# A nanobody against a CS domain from Cladocopium goreaui

The nanobody covered a surface of β-strands and neighbouring loops on its target, a CS domain-containing protein from Cladocopium goreaui. Hydrophobic and charged side chains lay close together there. All structures and binding effects described here were computed and would need confirming by experiment.

Target sequence: MRTEVFVPITDDVQAKDVTVDIRRSHLSVRVKDQLPLEGQLWKDIRADESGWLIDKEANQRCIIVTLIKRDAGRL

Starting nanobody: QVQLVESGGSLVQPGGSLRLSCAASGRAFSVASMGWFRQAPGKEREFVAAIVLSVGFTNYADSAKGRFTLSRDNTKNTVYLQMNSLKPDDTAVYYCAAIRYAVIVRDEEFYDYWGQGTQVTVSS

Predicted structure:
């Protein structure tokens, strides 16, 4: 099961300005010298299957982080 | 600790309008995004809309687009959901929810704080 997190950004932000650290139970998103998202996740995720990109959502440029949830039944 | 209190739920006829409010209190300064979920009888709770408070970026579920408008009043730590053209399918308990990050997420599991809900009934 997957979910998406949308981090709104200004038009001048490029992929080189973004650092996304996706771990089993932690996510951080850094944009230049700002840290708009940093914290523990409610559920564990599969970091090696998760990723991010920059695109528009509802006509707003965003960092779109796709998280693949770790499911206890997915043994 | 943050408390969320919804208000404005009521019985309305199809085609009618309602405005829901959600006020954040306690450590309200730590809330960066707020949103609305709803749960109809026998269904799972579903995302309706959310807003990033600092910049006003809003995102809507397909069922809400064009009919619902989410707005904010940061001086009152309050968000408003204006619901127009209401249909019987909109009948649900509406829950306010909040996150400490300036992001939009539709998955309820990411929301840190929840209100007790307000009932909206659209009766033909």
């Amino acid at each position: 099961m997957r979910t998406e997190v949308f981090v709104p950004i200004t038009d001048d932000v490029q992929a080189k300005d973004v650092t996304v650290d996706i771990r089993r139970s932690h996510l951080s998103v850094r944009v230049k010298d700002q840290l708009p998202l940093e914290g523990q996740l409610w559920k564990d995720i599969r970091a090696d299957e998760s990723g991010w990109l920059i695109d528009k959502e509802a006509n707003q440029r965003c960092i779109i982080v796709t998280l693949i949830k770790r499911d206890a039944g997915r043994l | 600790q943050v408390q969320l209190v919804e208000s404005g739920g009521s019985l309305v006829q199809p085609g009618g309008s309602l405005r829901l409010s959600c006020a954040a209190s306690g450590r309200a300064f730590s809330v960066a995004s707020m949103g609305w979920f709803r749960q109809a009888p026998g269904k799972e709770r579903e995302f309706v809309a959310a807003i990033v408070l600092s910049v006003g970026f809003t995102n809507y579920a397909d069922s809400a687009k064009g009919r619902f408008t989410l707005s904010r009043d940061n001086t009152k730590n309050t968000v408003y959901l204006q619901m127009n053209s209401l249909k019987p399918d909109d009948t649900a308990v509406y829950y306010c929810a909040a996150i400490r990050y300036a992001v939009i997420v539709r998955d309820e599991e990411f929301y840190d704080y929840w209100g007790q809900g307000t009932q909206v009934t659209v009766s033909s």

Numbering runs sequentially along each chain. Every round altered the parent sequence, the best design up to that point, and changes were discarded unless they produced a new parent. Changed residues always belong to the binder, and the partners they touched belong to the target.

## Round 1

Y101F and A102P altered CDR3. Tyr101 had rested against target Leu37 and Glu38, hydrogen bonding to the latter's backbone, while Ala102 grazed Pro8 and Pro36.

Incorporating both changes boosted predicted affinity, and they entered the parent sequence. Phe101 kept both partners without the hydrogen bond, and Pro102 settled against Pro36. The proline may have added nonpolar contact while stiffening the loop.

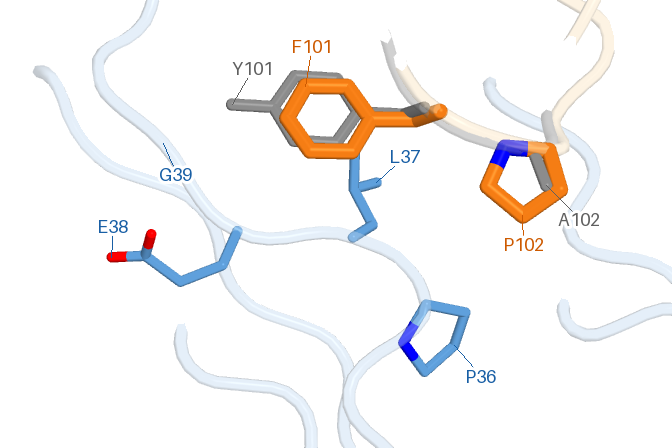
Y101F and A102P beside target Pro36, Leu37 and Glu38, with old side chains gray, new ones orange and target residues blue. In every panel, a dashed line is a polar contact in that particular model; the text goes by what most predictions agree on, which may be fewer bonds.

## Round 2

F57L in CDR2 accompanied P102H and D112T in CDR3. Phe57 had contacted target Pro8, Glu57, Gln60 and Cys62; Pro102 met Pro36, and Asp112 brushed Trp42.

The resulting complex was predicted to be far looser than the parent's. Leu57 retained only Pro8 and Gln60, His102 made glancing contacts, and Thr112 had no lasting partner. Poorer packing in both loops was a plausible cause.

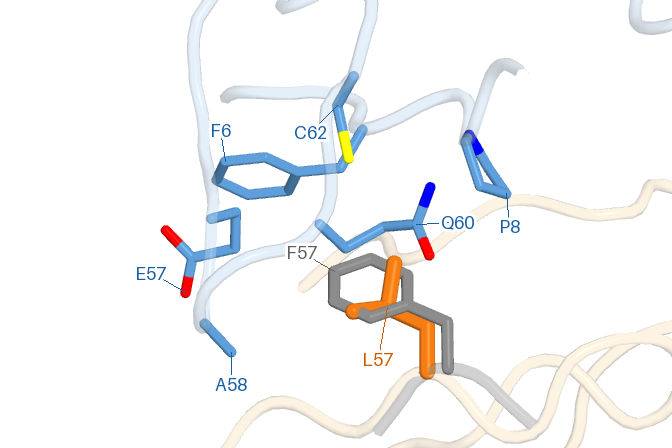
F57L near target Pro8, Glu57, Gln60 and Cys62.

## Round 3

F101V, F110H and D112L all fell in CDR3. Phe101 had lain against target Leu37 and Glu38, and Phe110 against Thr3, Leu41, Trp42 and Leu67. Asp112 skimmed Trp42.

With these changes, computed affinity decreased sharply. Val101 and His110 scarcely reached the target, and Leu112 found no partner. Replacing two phenylalanines with smaller or more polar groups probably left hydrophobic surface uncovered.

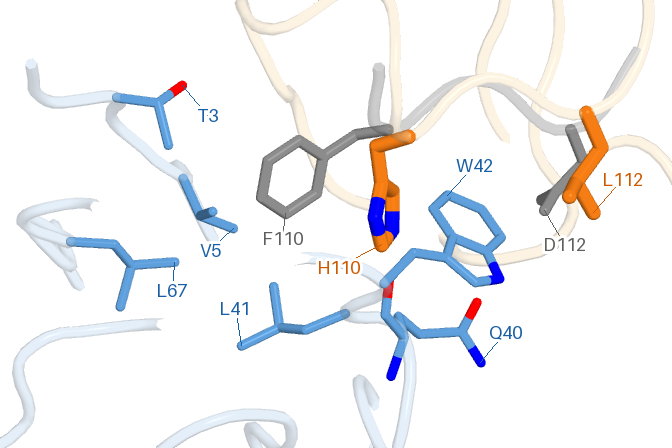
F110H and D112L near target Leu41, Trp42 and Leu67.

## Round 4

N59R in CDR2 joined F101E and V103L. Asn59 had hydrogen bonded to target Glu57, Phe101 contacted Leu37 and Glu38, and Val103 touched Val5, Val7 and Leu37.

The variant ranked far below the parent in predicted binding. Arg59 gained Phe6 and a salt bridge to Glu57, and Leu103 kept the same partners. Glu101, however, put a charge against nonpolar Pro36 and Leu37, a likely penalty. Binder Ile104 also lost its packing against Phe6.

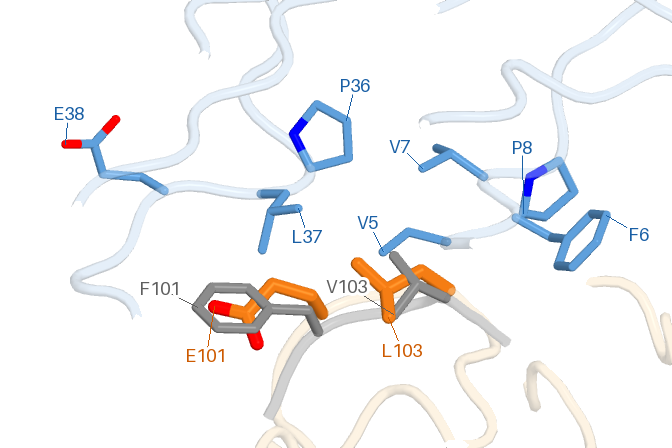
V103L and F101E near target Val5, Val7, Pro36 and Leu37.

## Round 5

F57R, N59H and D112F replaced the ring beside target Pro8, the hydrogen bond partner of target Glu57, and a light contact with Trp42, respectively.

When these changes were applied, predicted binding went down steeply. The binder could not be placed reliably, so no contacts were available to explain the loss.

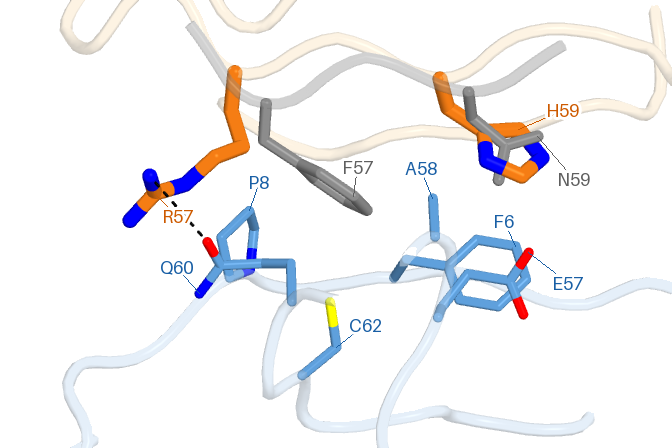
F57R and N59H with target Pro8, Glu57, Gln60 and Cys62.

## Round 6

F57M, V103W and D107E spanned CDR2 and CDR3. Phe57 had covered the patch around target Pro8, Val103 sat against Val5, Val7 and Leu37, and Asp107 formed a salt bridge with Lys69.

Modelling indicated severely impaired binding. Met57 stayed on the patch and added Phe6, Trp103 exchanged Leu37 for Leu27, and Glu107 touched Thr3 and Lys69 without a salt bridge. The bulky indole may have displaced the loop, since binder Pro102 also left Pro36.

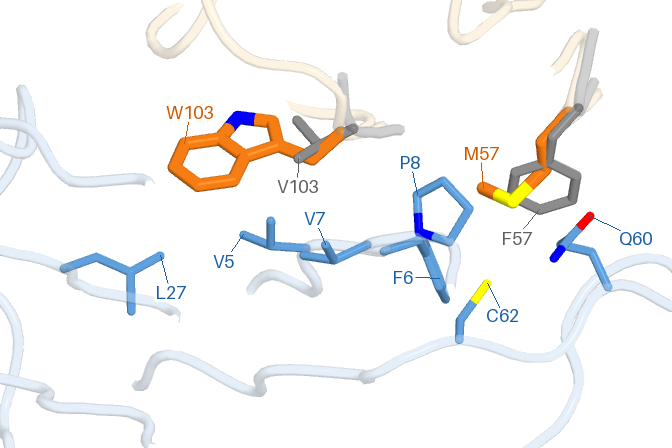
F57M and V103W near target Val5, Val7, Pro8 and Leu27.

## Round 7

F57L was combined with F101A and E109N. Phe57 had occupied the target's Pro8 patch, Phe101 met Leu37 and Glu38, and CDR3's Glu109 formed salt bridges with Lys43 and Lys69.

Incorporating the three reduced predicted affinity. Leu57 preserved all the ring's partners this time, but Ala101 hardly reached the target, and Asn109 traded both bridges for contact with Trp42. Binder residues 102, 103 and 110 also lost contacts, suggesting a less well seated CDR3.

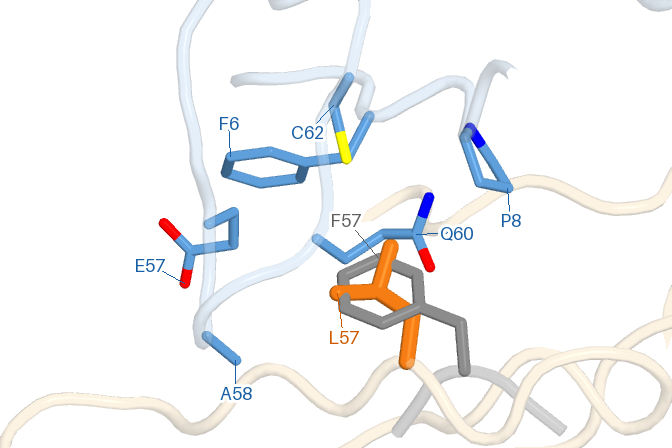
F57L beside target Pro8, Glu57, Gln60 and Cys62.

## Round 8

A32G, N59Y and E109G altered one residue in each CDR. Ala32 had no persistent partner, Asn59 hydrogen bonded to target Glu57, and Glu109 paired with Lys43 and Lys69.

The modelled complex was tighter, and this became the parent sequence. Gly32 remained unengaged, Tyr59 lay against Phe6 and Glu57, and Gly109 only brushed Trp42. Elsewhere, binder Arg106 gained a salt bridge to Glu4. The added aromatic contact and new ion pair may have outweighed the lost bridges.

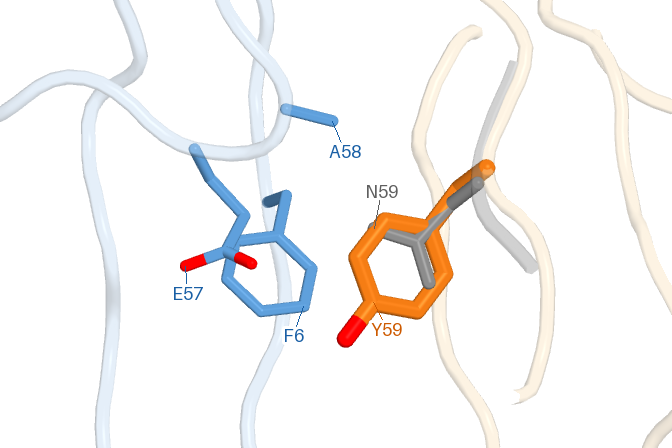
N59Y beside target Phe6, Glu57 and Ala58.

## Round 9

The reversal Y59N came with D107E. Tyr59 had contacted target Phe6 and Glu57, while Asp107 touched Trp42 and paired with Lys69.

With this pair, expected affinity decreased. Asn59 recovered its hydrogen bond but left Phe6, and binder Arg106 lost its bridge to Glu4. Glu107 kept both partners and added Thr3, so removal of the tyrosine seemed the likelier cause.

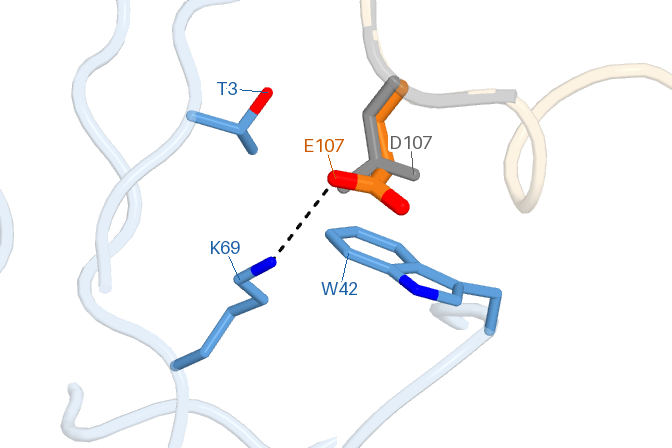
D107E near target Thr3, Trp42 and Lys69.

## Round 10

P102A, V105T and G109E lay along CDR3. Pro102 had rested on target Pro36, Val105 skimmed Thr3, Glu4 and Val5, and Gly109 grazed Trp42.

This binder ranked below the parent in the predictions. Thr105 hydrogen bonded to the Glu4 backbone and met Val5, and Glu109 restored both lysine bridges, but Ala102 had little hold on Pro36. The polar gains apparently failed to offset the loss of proline or glycine.

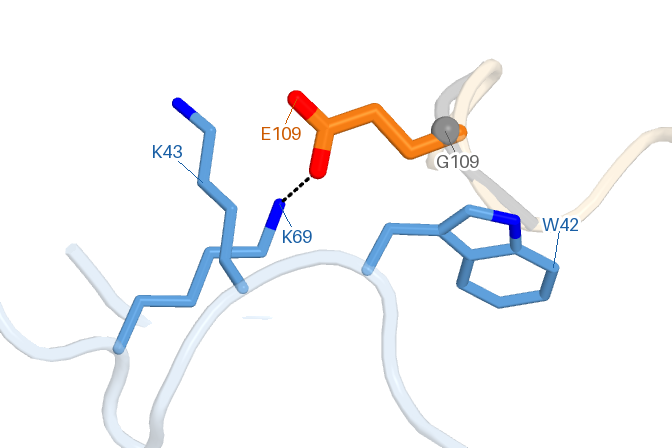
G109E near target Trp42, Lys43 and Lys69.

## Round 11

R106S and G109L replaced the CDR3 arginine paired with target Glu4 and the glycine beside Trp42.

When both were applied, computed binding went down. Ser106 hydrogen bonded to the Glu4 backbone, Leu109 reached Lys43, and binder Phe110 lost Val5. The salt bridge may have been worth more than its replacements, or the loop may have benefited from glycine's flexibility.

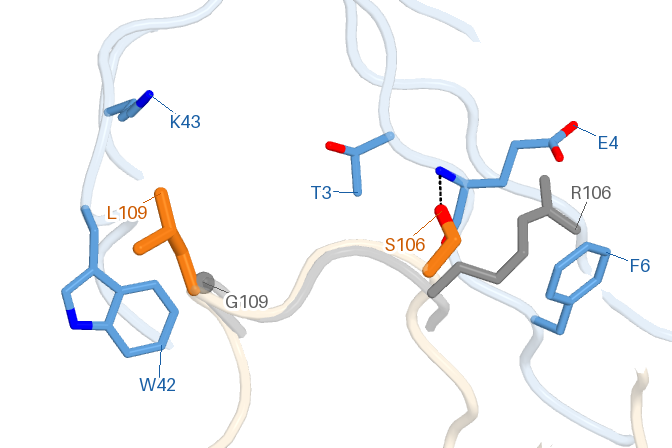
R106S and G109L near target Glu4, Trp42 and Lys43.

## Round 12

F57M, V103I and D107E came next. Phe57 had touched target Pro8, Ala58, Gln60 and Cys62; Val103 met Val5, Val7 and Leu37; and Asp107 engaged Trp42 and Lys69.

Modelling indicated improved binding, and all three entered the parent sequence. Met57 exchanged Ala58 for Glu57, Ile103 held Val5 and Leu37, and Glu107 added a hydrogen bond to Trp42 while keeping the Lys69 bridge. Round 6 had shared two of these changes, which suggested that isoleucine fitted better than tryptophan, although the parents differed.

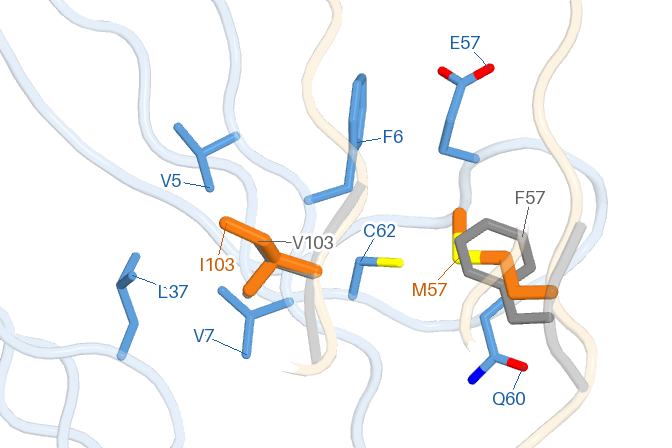
F57M and V103I near target Val5, Leu37, Gln60 and Cys62.

## Round 13

R100K, I104V and F110L trimmed CDR3 side chains. Arg100 had grazed target Glu38, Ile104 held Phe6 through packing and a backbone hydrogen bond, and Phe110 covered Val5, Leu41 and Trp42.

Incorporating them greatly reduced predicted affinity. Lys100 had no regular partner, Val104 preserved both interactions, and Leu110 kept only Trp42. The missing ring was the most evident liability, though it was not tested alone.

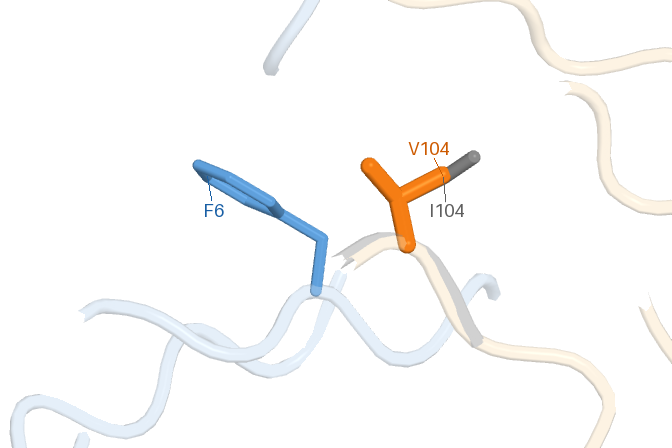
I104V beside target Phe6.

## Round 14

S33T in CDR1 accompanied F101G and E107D. Ser33 had no lasting partner, Phe101 covered target Pro36, Leu37 and Glu38, and Glu107 engaged Trp42 and Lys69.

The complex was predicted to be looser. Thr33 stayed unengaged and Gly101 merely grazed Pro36. Asp107 kept Lys69 but left Trp42 for Arg74 and Leu75, and binder Phe110 also lost Trp42. Reduced coverage of both hydrophobic patches probably contributed.

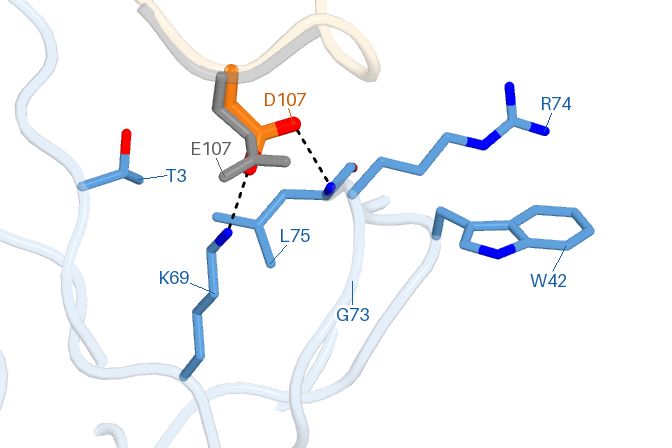
E107D near target Trp42, Lys69, Arg74 and Leu75.

## Round 15

F101G and E107D were repeated without S33T, again replacing the ring against target Leu37 and the glutamate engaging Trp42 and Lys69.

Computed affinity again decreased, so S33T was not needed for the loss. Asp107 retained both partners but lacked the Trp42 hydrogen bond, and Gly101 made almost no contact. Either deficit could have mattered.

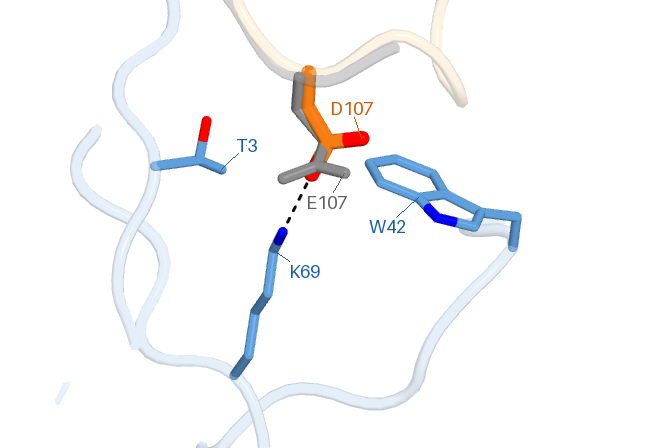
E107D near target Thr3, Trp42 and Lys69.

## Round 16

V55H in CDR2 joined R100L and F101L. Val55 had rested on target Pro8, Arg100 brushed Glu38, and Phe101 spanned Pro36, Leu37 and Glu38.

The design ranked far below the parent as a predicted binder. His55 still met Pro8, Leu100 had no stable partner, and Leu101 kept only Leu37. Leucine seemed too small for the patch, but glycine there had accompanied milder losses, so the other changes probably contributed.

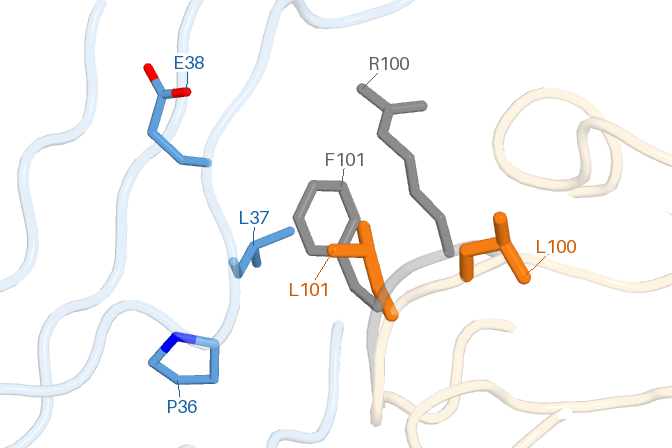
F101L and R100L near target Pro36, Leu37 and Glu38.

## Round 17

I103V, I104T and R106Q altered CDR3 along the target's first strand. Ile103 had touched target Val5 and Leu37, Ile104 held Phe6, and Arg106 paired with Glu4.

When these were applied, predicted binding fell steeply. Val103 kept its partners and added Val7. Thr104 retained the backbone hydrogen bond but no longer packed against Phe6, and Gln106 only skimmed Thr3 and Glu4. Losing nonpolar contact and an ion pair together was the likely cost.

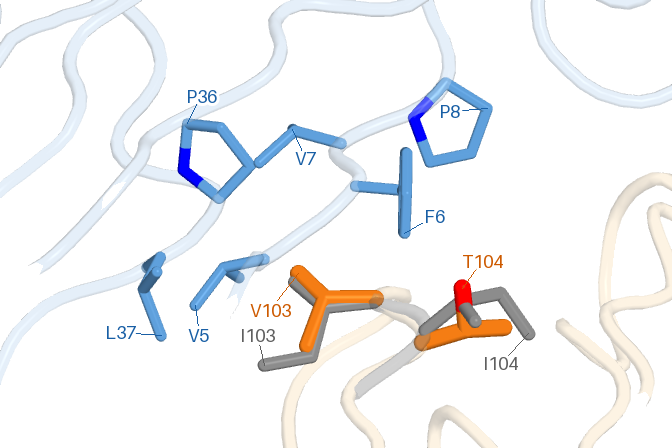
I103V and I104T near target Val5, Phe6, Val7 and Leu37.

## What the target favored

The best design came from round 12 and carried A32G, F57M, N59Y, Y101F, A102P, V103I, D107E and E109G. Its interface was modelled with confidence, and its predicted binding far exceeded that of the starting nanobody.

Final sequence: QVQLVESGGSLVQPGGSLRLSCAASGRAFSVGSMGWFRQAPGKEREFVAAIVLSVGMTYYADSAKGRFTLSRDNTKNTVYLQMNSLKPDDTAVYYCAAIRFPIIVREEGFYDYWGQGTQVTVSS

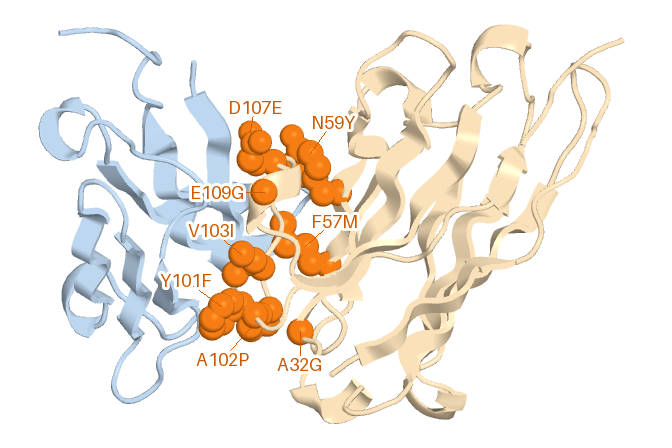
The final complex, with the target pale blue, the binder pale orange and side chains that differ from the start as orange spheres.

Because changes came in groups, individual preferences remained inferences. The predictions favored broad hydrophobic coverage by CDR3: phenylalanine at 101 and proline at 102 over target Pro36 and Leu37, a medium branched side chain at 103 against Val5, and phenylalanine at 110 over Leu41 and Trp42. Ile104 held target Phe6 through both backbone and side chain. In CDR2, they favored nonpolar residues at 52, 55 and 57 around target Pro8, and tyrosine at 59 against Phe6.

The favored charges were arginine at binder position 106 for target Glu4 and an acid at 107 for Lys69, while glycine served at 109 despite forgoing salt bridges. The predictions argued against small or charged residues at 101, tryptophan at 103, loss of the phenylalanine at 110, and exchanging hydrophobic contact for extra polar bonds.